The target is a DUF4440 domain-containing protein from Silvanigrella.

Target sequence: MTENLKLIEHIKGLEERLLQPFVRCSKKELETLLAEEFIEYASSGHIFNKLEIINALLEEVEVHYKLEKFNINKMSEEIILANYVAVKNDKFYSLRTSIWKYINDKWQIIFHQGTNCSR

Starting antibody Fv, numbered sequentially along each chain: VH: EVQLVQSGAEVKKPGSSVKVSCKASGYTFTLYFMNWVRQAPGQGLEWMGEIYADDGETFYAQKFQGRVTITADKSTSTAYMELSSLRSEDTAVYYCARRLEGDYSKYYFDYWGQGTTVTVSS VL: DIQMTQSPSSLSASVGDRVTITCRISENIRRALAWYQQKPGKAPKLLIYAASILQDGVPSRFSGSGSGTDFTLTISSLQPEDFATYYCQHRYNGPFTFGQGTKLEIK

Predicted structure:
């Protein structure tokens, strides 16, 4: 597996963790993955900081996601841009953009944006 | 600006059906649910069902299952609610209301139609 | 079997008063509660969602609080246009349910 393919699989794995119901309902898991400066432009049109996103995810129920068309752009050794399509509950499509930063020997997400779309 | 414009008032006899329209403008119709809520005279609000405009998938309140049919026409950005086997207790104002499909907090209705009065009498 | 109860059913108040309206739910709905205002002959209007977030264009004298099972709508200084019926509403893993309403009348 090339170094680029290993990096793609690693970042994809982190995105998939953030989409797991267990992780989304766990403040401890979210603290591990979300950077302190995390900002989200949600597909609902709201802007959330880290604390607000943790609280919003704890209110979220009956959601599961699949990733499609996952791709990364290595902006630097410490910054990865990820783009993909998310499919919520096998039906609702959205375009997703994330920025991951290597901080203190681990990758944490610093930015996420969702945009609703048709299939 | 978002607008939901409903069809005019209707007077119906018991046992007949009524079909109310809701024409949407000012937003991407296929990215939202359209909901139907009714209000009998002097009573509270009662949710009837919803449709996702993109694929036509519907959910109905159990009380109305079998009597209500909700449809959507993407080409005209119009939703319809048909209620069959009308009875006098179906006399109400019928509202359409949209619900955003999206991340977090998507259980509320941000824009409503003006309402359509349906009177069921002999 | 989720039960949703608004209190009071009706309330008389004067312009300038502070009023509170409560909504109690038989199960924990976290913060998934909305408040609506309805004037006679008009459609309901969304005031608050996620228990405490004001909808665009809603005056700051309206506020919401609570989580879990107990929620409150507060109007800090009543205006003449605030006399209306108020509804809470939620969805939890299924149908949408409205409270029975609270009618706010001029004293």
């Amino acid at each position: 597996m090339t170094e680029n393919l290993k990096l793609i699989e690693h970042i994809k794995g982190l995105e998939e963790r953030l989409l797991q119901p267990f992780v989304r309902c766990s403040k401890k898991e979210l603290e591990t993955l979300l950077a302190e400066e995390f900002i989200e432009y949600a597909s609902s049109g709201h802007i959330f900081n880290k604390l607000e996103i943790i609280n919003a995810l704890l209110e979220e129920v009956e959601v599961h996601y699949k990733l499609e068309k996952f791709n990364i752009n290595k902006m630097s050794e410490e910054i990865i841009l990820a783009n993909y399509v998310a499919v919520k509950n096998d039906k609702f499509y959205s375009l997703r953009t994330s920025i991951w930063k290597y901080i203190n020997d681990k990758w944490q997400i610093i930015f996420h944006q969702g945009t609703n779309c048709s299939r | 600006e978002v607008q939901l414009v409903q069809s005019g008032a209707e007077v119906k006899k018991p046992g007949s059906s009524v079909k109310v329209s809701c024409k949407a403008s000012g937003y991407t119709f296929t990215l939202y649910f359209m909901n139907w809520v009714r209000q009998a005279p002097g009573q509270g609000l009662e949710w009837m069902g919803e449709i996702y405009a993109d694929d036509g998938e519907t959910f109905y309140a159990q009380k109305f299952q079998g009597r209500v049919t909700i449809t959507a026409d993407k080409s005209t950005s119009t939703a319809y609610m048909e209620l069959s086997s009308l009875r006098s207790e179906d006399t109400a104002v019928y509202y359409c209301a949209r619900r955003l499909e999206g991340d977090y907090s998507k259980y509320y209705f941000d824009y409503w139609g003006q309402g359509t009065t349906v009177t069921v009498s002999s | 079997d989720i039960q949703m109860t608004q209190s009071p059913s009706s309330l008389s108040a004067s312009v300038g008063d502070r009023v509170t309206i409560t909504c109690r739910i038989s199960e924990n709905i976290r913060r998934a509660l909305a408040w609506y205002q309805q004037k006679p002959g008009k459609a309901p209007k969304l005031l608050i969602y996620a228990a405490s977030i004001l909808q665009d264009g809603v005056p700051s004298r309206f506020s919401g609080s609570g989580s879990g099972t107990d929620f409150t709508l507060t109007i800090s200084s009543l205006q003449p246009e605030d006399f209306a019926t108020y509804y809470c509403q939620h969805r939890y893993n299924g149908p949408f349910t409205f409270g029975q309403g609270t009618k706010l009348e001029i004293k």

Nothing here is measured in a lab: every structure and every outcome is a computed prediction.

What does VH L100P, in CDR-H3, do to the starting design?

Prediction: The mutant comes out ahead and becomes the parent sequence. Leucine rests against the target's Ser44, whereas proline keeps no steady contact, and two hydrogen bonds elsewhere disappear. The contacts do not explain the gain; proline may stiffen the loop in a useful shape.

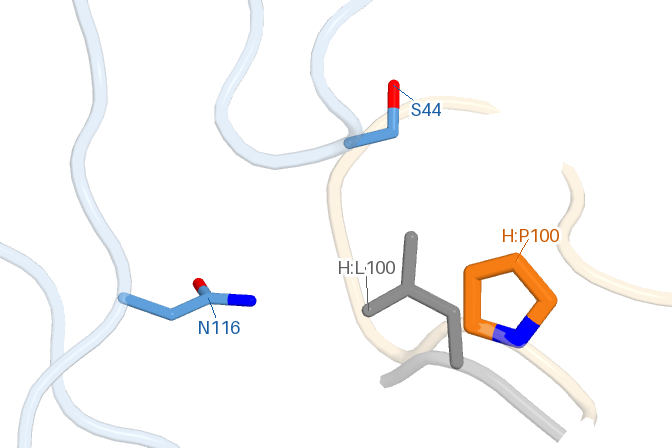
VH L100P near target Ser44 and Asn116, with the old side chain gray, the new one orange and the target's residues blue. Dashes in these pictures mark polar contacts in a single prediction; a bond that most other predictions lack is treated as absent in the text.

How does the pair VH K106E/VL R30L fare?

Prediction: It finishes ahead, and both replacements are kept. In CDR-H3, VH Glu106 lies against target Ser44, to which the lysine hydrogen-bonded. In CDR-L1, VL Leu30 still touches target Glu59 but lacks arginine's hydrogen bond to the Leu58 backbone. Removing a positive charge near the target's Lys88 might help, but neither replacement can be credited alone.

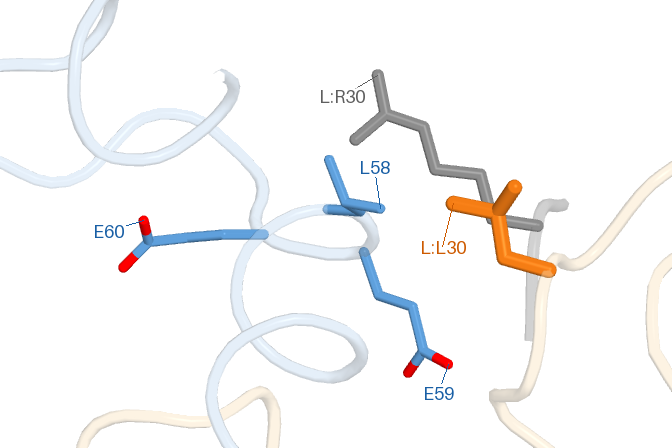
VL R30L beside target Leu58, Glu59 and Glu60.

What follows from VH G102Y, also in CDR-H3?

Prediction: This mutant moves ahead and is carried forward. Glycine's backbone hydrogen bond to target Lys88 gives way to a ring lying against target Ser43 and Ser44. Next door, VH Asp103 gains a salt bridge to Lys88 and a backbone hydrogen bond to Ser43. The tyrosine probably covers unused surface while helping to position its neighbour.

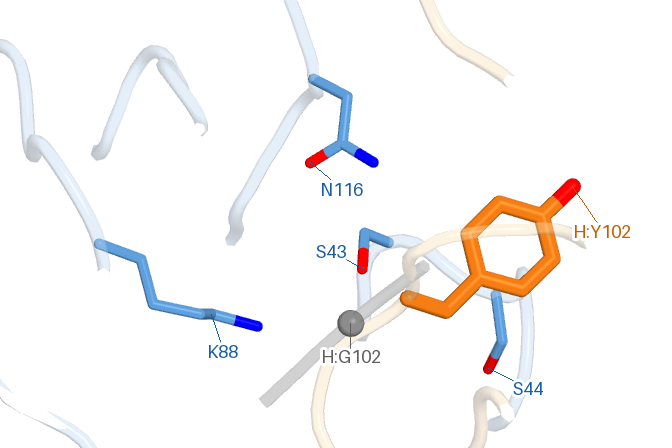
VH G102Y with target Ser43, Ser44, Lys88 and Asn116.

And a tyrosine one place along, VH D103Y?

Prediction: It falls far behind, so the parent sequence stays. The aspartate forms salt bridges with target Lys88 and Arg96 and a hydrogen bond with target Tyr65. The mutant cannot be placed reliably on the target, plausibly because a bulky, neutral ring is a poor fit for this charged site.

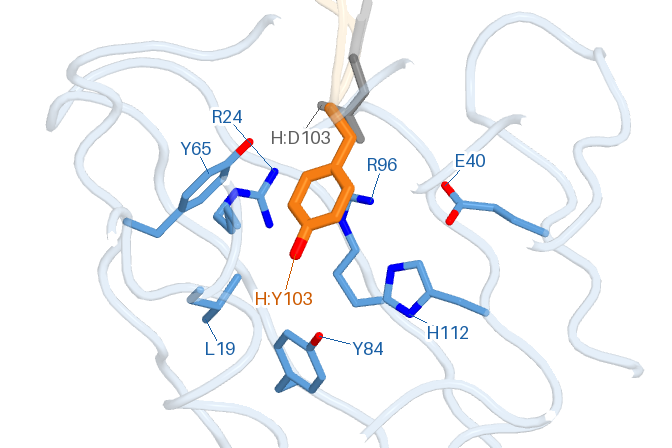
VH D103Y among target residues including Glu40, Tyr65 and Arg96.

What about VH D103N?

Prediction: The mutant comes out behind. Asparagine hydrogen-bonds to target Tyr65 and Lys88 and removes the like-charge pairing with target Glu40, but it forfeits both salt bridges. A new bridge from VH Glu106 to Lys88 does not make up the difference. Since asparagine is nearly aspartate's shape, the negative charge itself seems to matter.

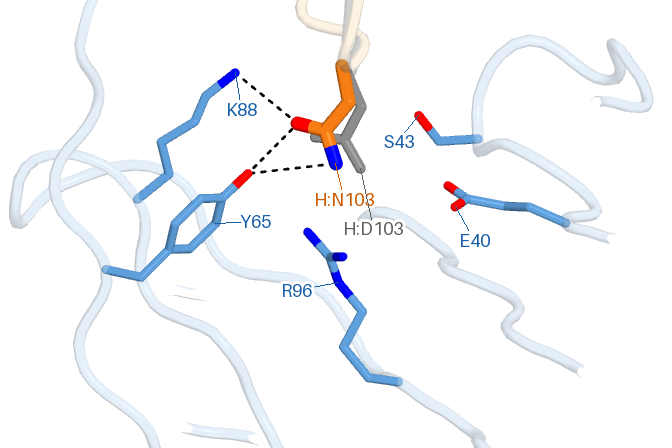
VH D103N with target Glu40, Ser43, Tyr65, Lys88 and Arg96.

Where does VH T30N/VL Y92L land?

Prediction: About level with the parent sequence, which is retained. VH position 30, in CDR-H1, only grazes target Ser118 with either side chain, and VL position 92, in CDR-L3, has no lasting contact before or after. Both appear too peripheral for these replacements to matter much.

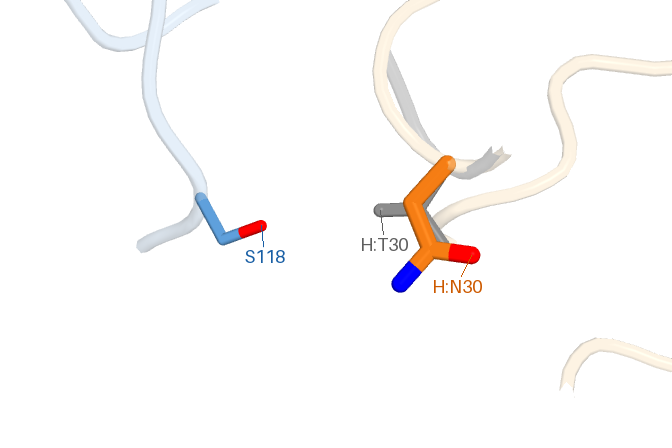
VH T30N next to target Ser118.

What is the effect of VH Y52D, in CDR-H2?

Prediction: It ends up far behind. Tyrosine presses against the target's Lys91 and Phe92, and with aspartate no dependable binding arrangement emerges. An acid near a lysine may look attractive, but VH Asp55 and VH Glu57 already pair with Lys91. The replacement likely crowds these charges while removing a valuable aromatic surface.

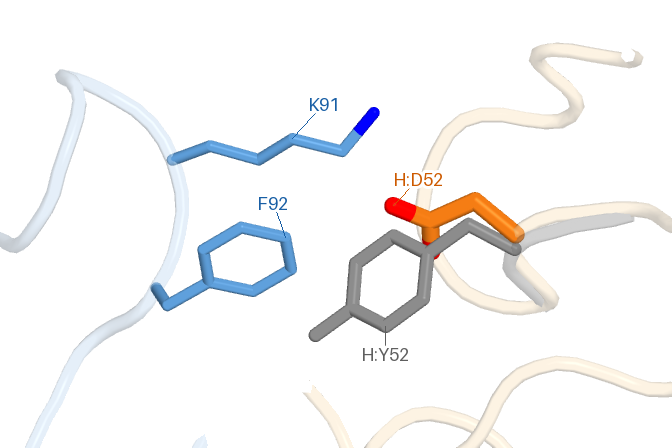
VH Y52D laid onto the parent sequence's pose, with target Lys91 and Phe92.

How does VH Y104H, in CDR-H3, compare?

Prediction: The two come out roughly even, and the tyrosine stays. Histidine keeps the hydrogen bond to target Glu40 and the packing against target Phe48, Ile53 and Leu57, though it no longer reaches Ala56 or Glu60. A smaller ring with a polar edge apparently does the essential work.

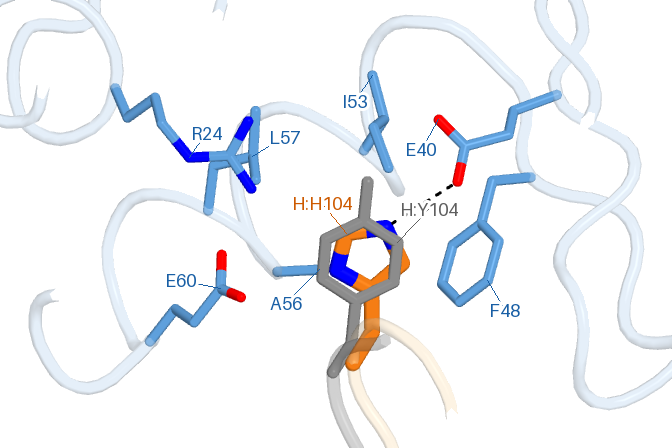
VH Y104H with target residues including Glu40, Phe48, Ile53 and Leu57.

What happens with VL L30K?

Prediction: The mutant pulls ahead and becomes the parent sequence. Lysine lies against target Glu59 as leucine does, with no new salt bridge, so the contacts leave the gain unexplained. A positive charge may suit the acidic stretch at Glu59 and Glu60. The original arginine was also positive, but its removal was never tested alone.

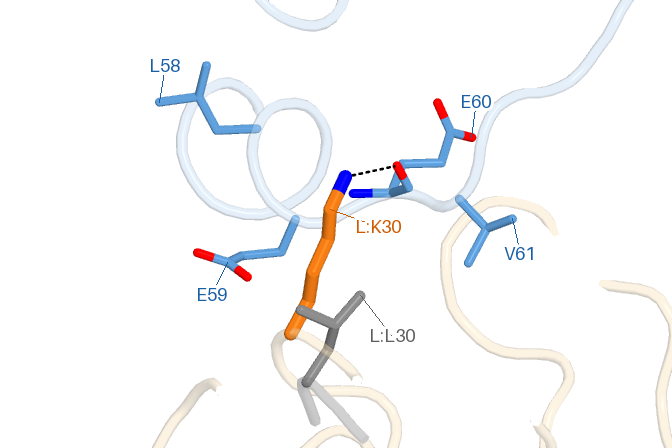
VL L30K beside target Leu58, Glu59, Glu60 and Val61.

What does VH F33Q do in CDR-H1?

Prediction: It drops behind. Glutamine still meets target Phe92, but a flexible amide is probably a poorer partner for that ring than phenylalanine. VH Asp55 also loses its salt bridge to target Lys91, while VH Thr30 picks up a hydrogen bond to target Ser118.

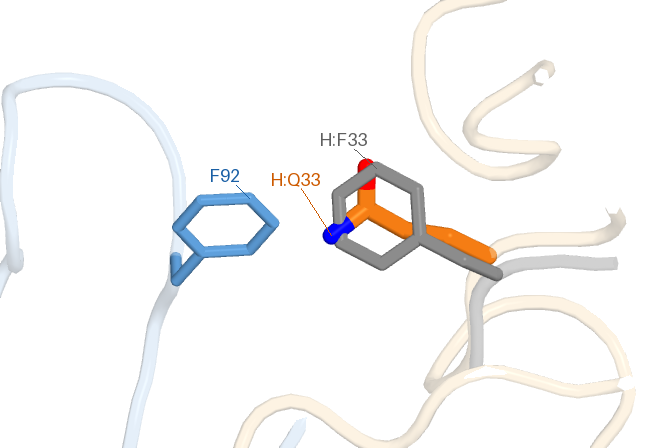
VH F33Q against target Phe92.

Where does VH Y104P leave the design?

Prediction: Far behind, with no trustworthy placement on the target. Proline can neither donate tyrosine's hydrogen bond to target Glu40 nor reach as far across Phe48, Ile53 and Leu57, and it may distort the loop. Histidine's tolerance here suggests that the site wants a flat ring able to hydrogen-bond.

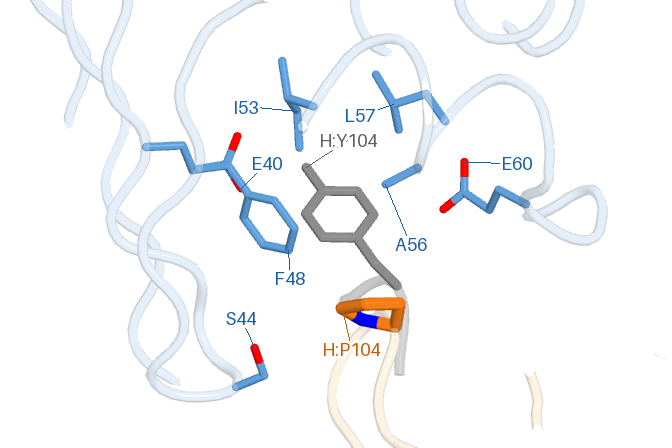
VH Y104P with target residues including Glu40, Phe48, Ile53 and Leu57.

How does VH L31Y, in CDR-H1, turn out?

Prediction: The mutant trails the parent sequence. Tyrosine keeps leucine's contacts with target Asn116 and Cys117 and adds Ser118, yet VH Glu101 stops packing against target Lys88. The larger ring may shift the fit, though the contacts give no clear cause. Touching more residues need not improve a design.

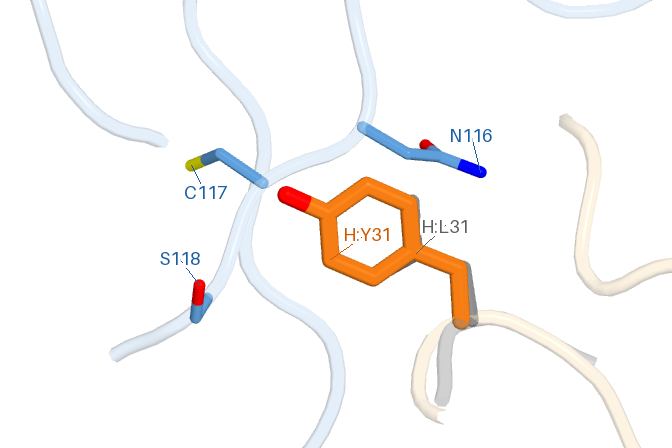
VH L31Y with target Asn116, Cys117 and Ser118.

What comes of VH Y102R?

Prediction: This one comes out behind. Arginine still covers target Ser43 and Ser44, and its backbone hydrogen-bonds to target Lys88. However, VH Glu101 loses its packing on Lys88, and VH Asp103 its backbone bond to Ser43. A positive side chain may sit less comfortably than a neutral ring in a loop facing the target's Lys88 and Arg96.

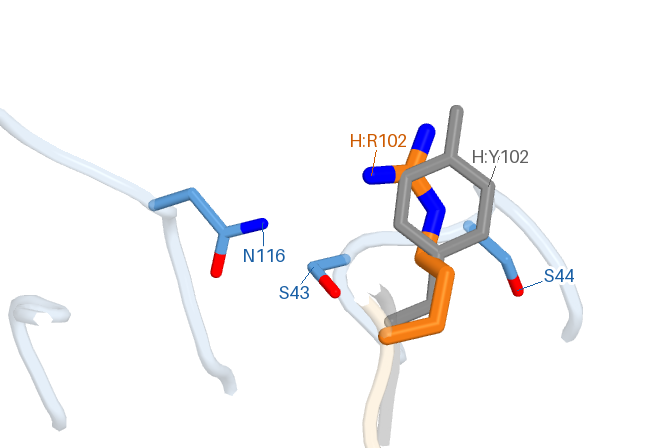
VH Y102R with target Ser43, Ser44 and Asn116.

What about two CDR-H3 replacements together, VH E101I/D103Y?

Prediction: The pair lands far behind, and its position on the target is uncertain. In the parent sequence, VH Glu101 forms a salt bridge with target Lys88, leans on Phe92 and bonds through its backbone to Asn116. Both acids that pair with Lys88 are now gone, but D103Y alone already falls far behind, so the isoleucine's own effect is unknown.

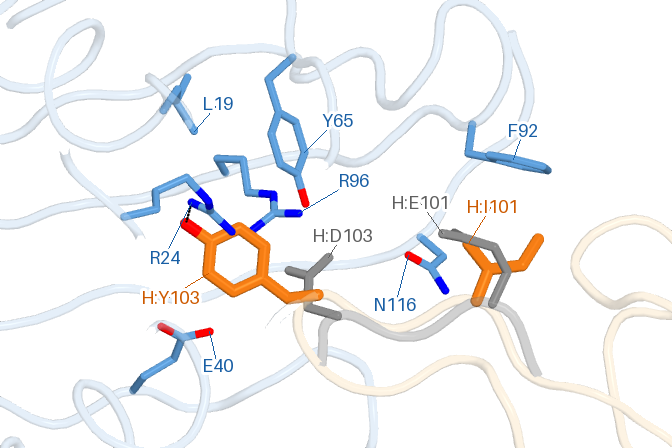
VH E101I/D103Y among target residues including Tyr65, Phe92, Arg96 and Asn116.

How does VH F33N/E106D compare?

Prediction: It finishes behind, leaving the parent sequence in place. VH Asn33 scarcely reaches target Phe92, and either acid at VH position 106 only brushes target Lys88. Salt bridges from VH Asp55 to target Lys91 and from VH Asp103 to Lys88 are lost. The result echoes F33Q, although the two replacements cannot be separated.

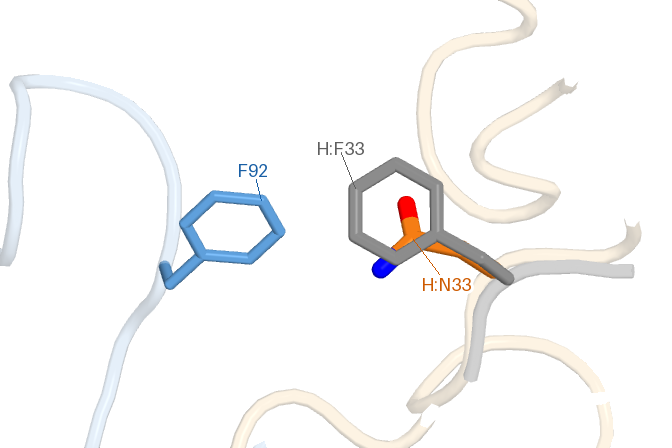
VH F33N next to target Phe92.

The best design overall carries VH L100P/G102Y/K106E and VL R30K, the last reached by way of leucine. It comes out far ahead of the start in the prediction, with a confidently modelled interface.

Final sequence: VH: EVQLVQSGAEVKKPGSSVKVSCKASGYTFTLYFMNWVRQAPGQGLEWMGEIYADDGETFYAQKFQGRVTITADKSTSTAYMELSSLRSEDTAVYYCARRPEYDYSEYYFDYWGQGTTVTVSS VL: DIQMTQSPSSLSASVGDRVTITCRISENIKRALAWYQQKPGKAPKLLIYAASILQDGVPSRFSGSGSGTDFTLTISSLQPEDFATYYCQHRYNGPFTFGQGTKLEIK

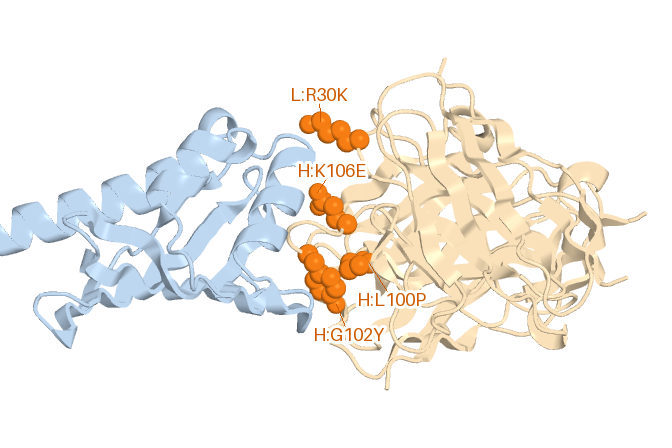
The final complex, with the target pale blue, the binder pale orange and side chains that differ from the start as orange spheres.

So what does this target want from a binder? The predictions favor an interface centred on CDR-H3: a small acid at VH 103 for target Lys88 and Arg96, a neutral aromatic at VH 102 over target Ser43 and Ser44, and tyrosine or histidine at VH 104 between target Glu40 and the hydrophobic Phe48, Ile53 and Leu57. Proline at VH 100 helps, while the acids at VH 101 and 106 are retained without being tested alone.

Around that centre, they favor aromatics at VH 33 and 52 against target Phe92, with VH Asp55 and Glu57 pairing with target Lys91. Leucine is preferred to tyrosine at VH 31, and lysine to leucine at VL 30, near target Glu59. The changes to avoid are losing the charge at VH 103, arginine at VH 102, proline at VH 104, and polar side chains in place of the rings that meet Phe92.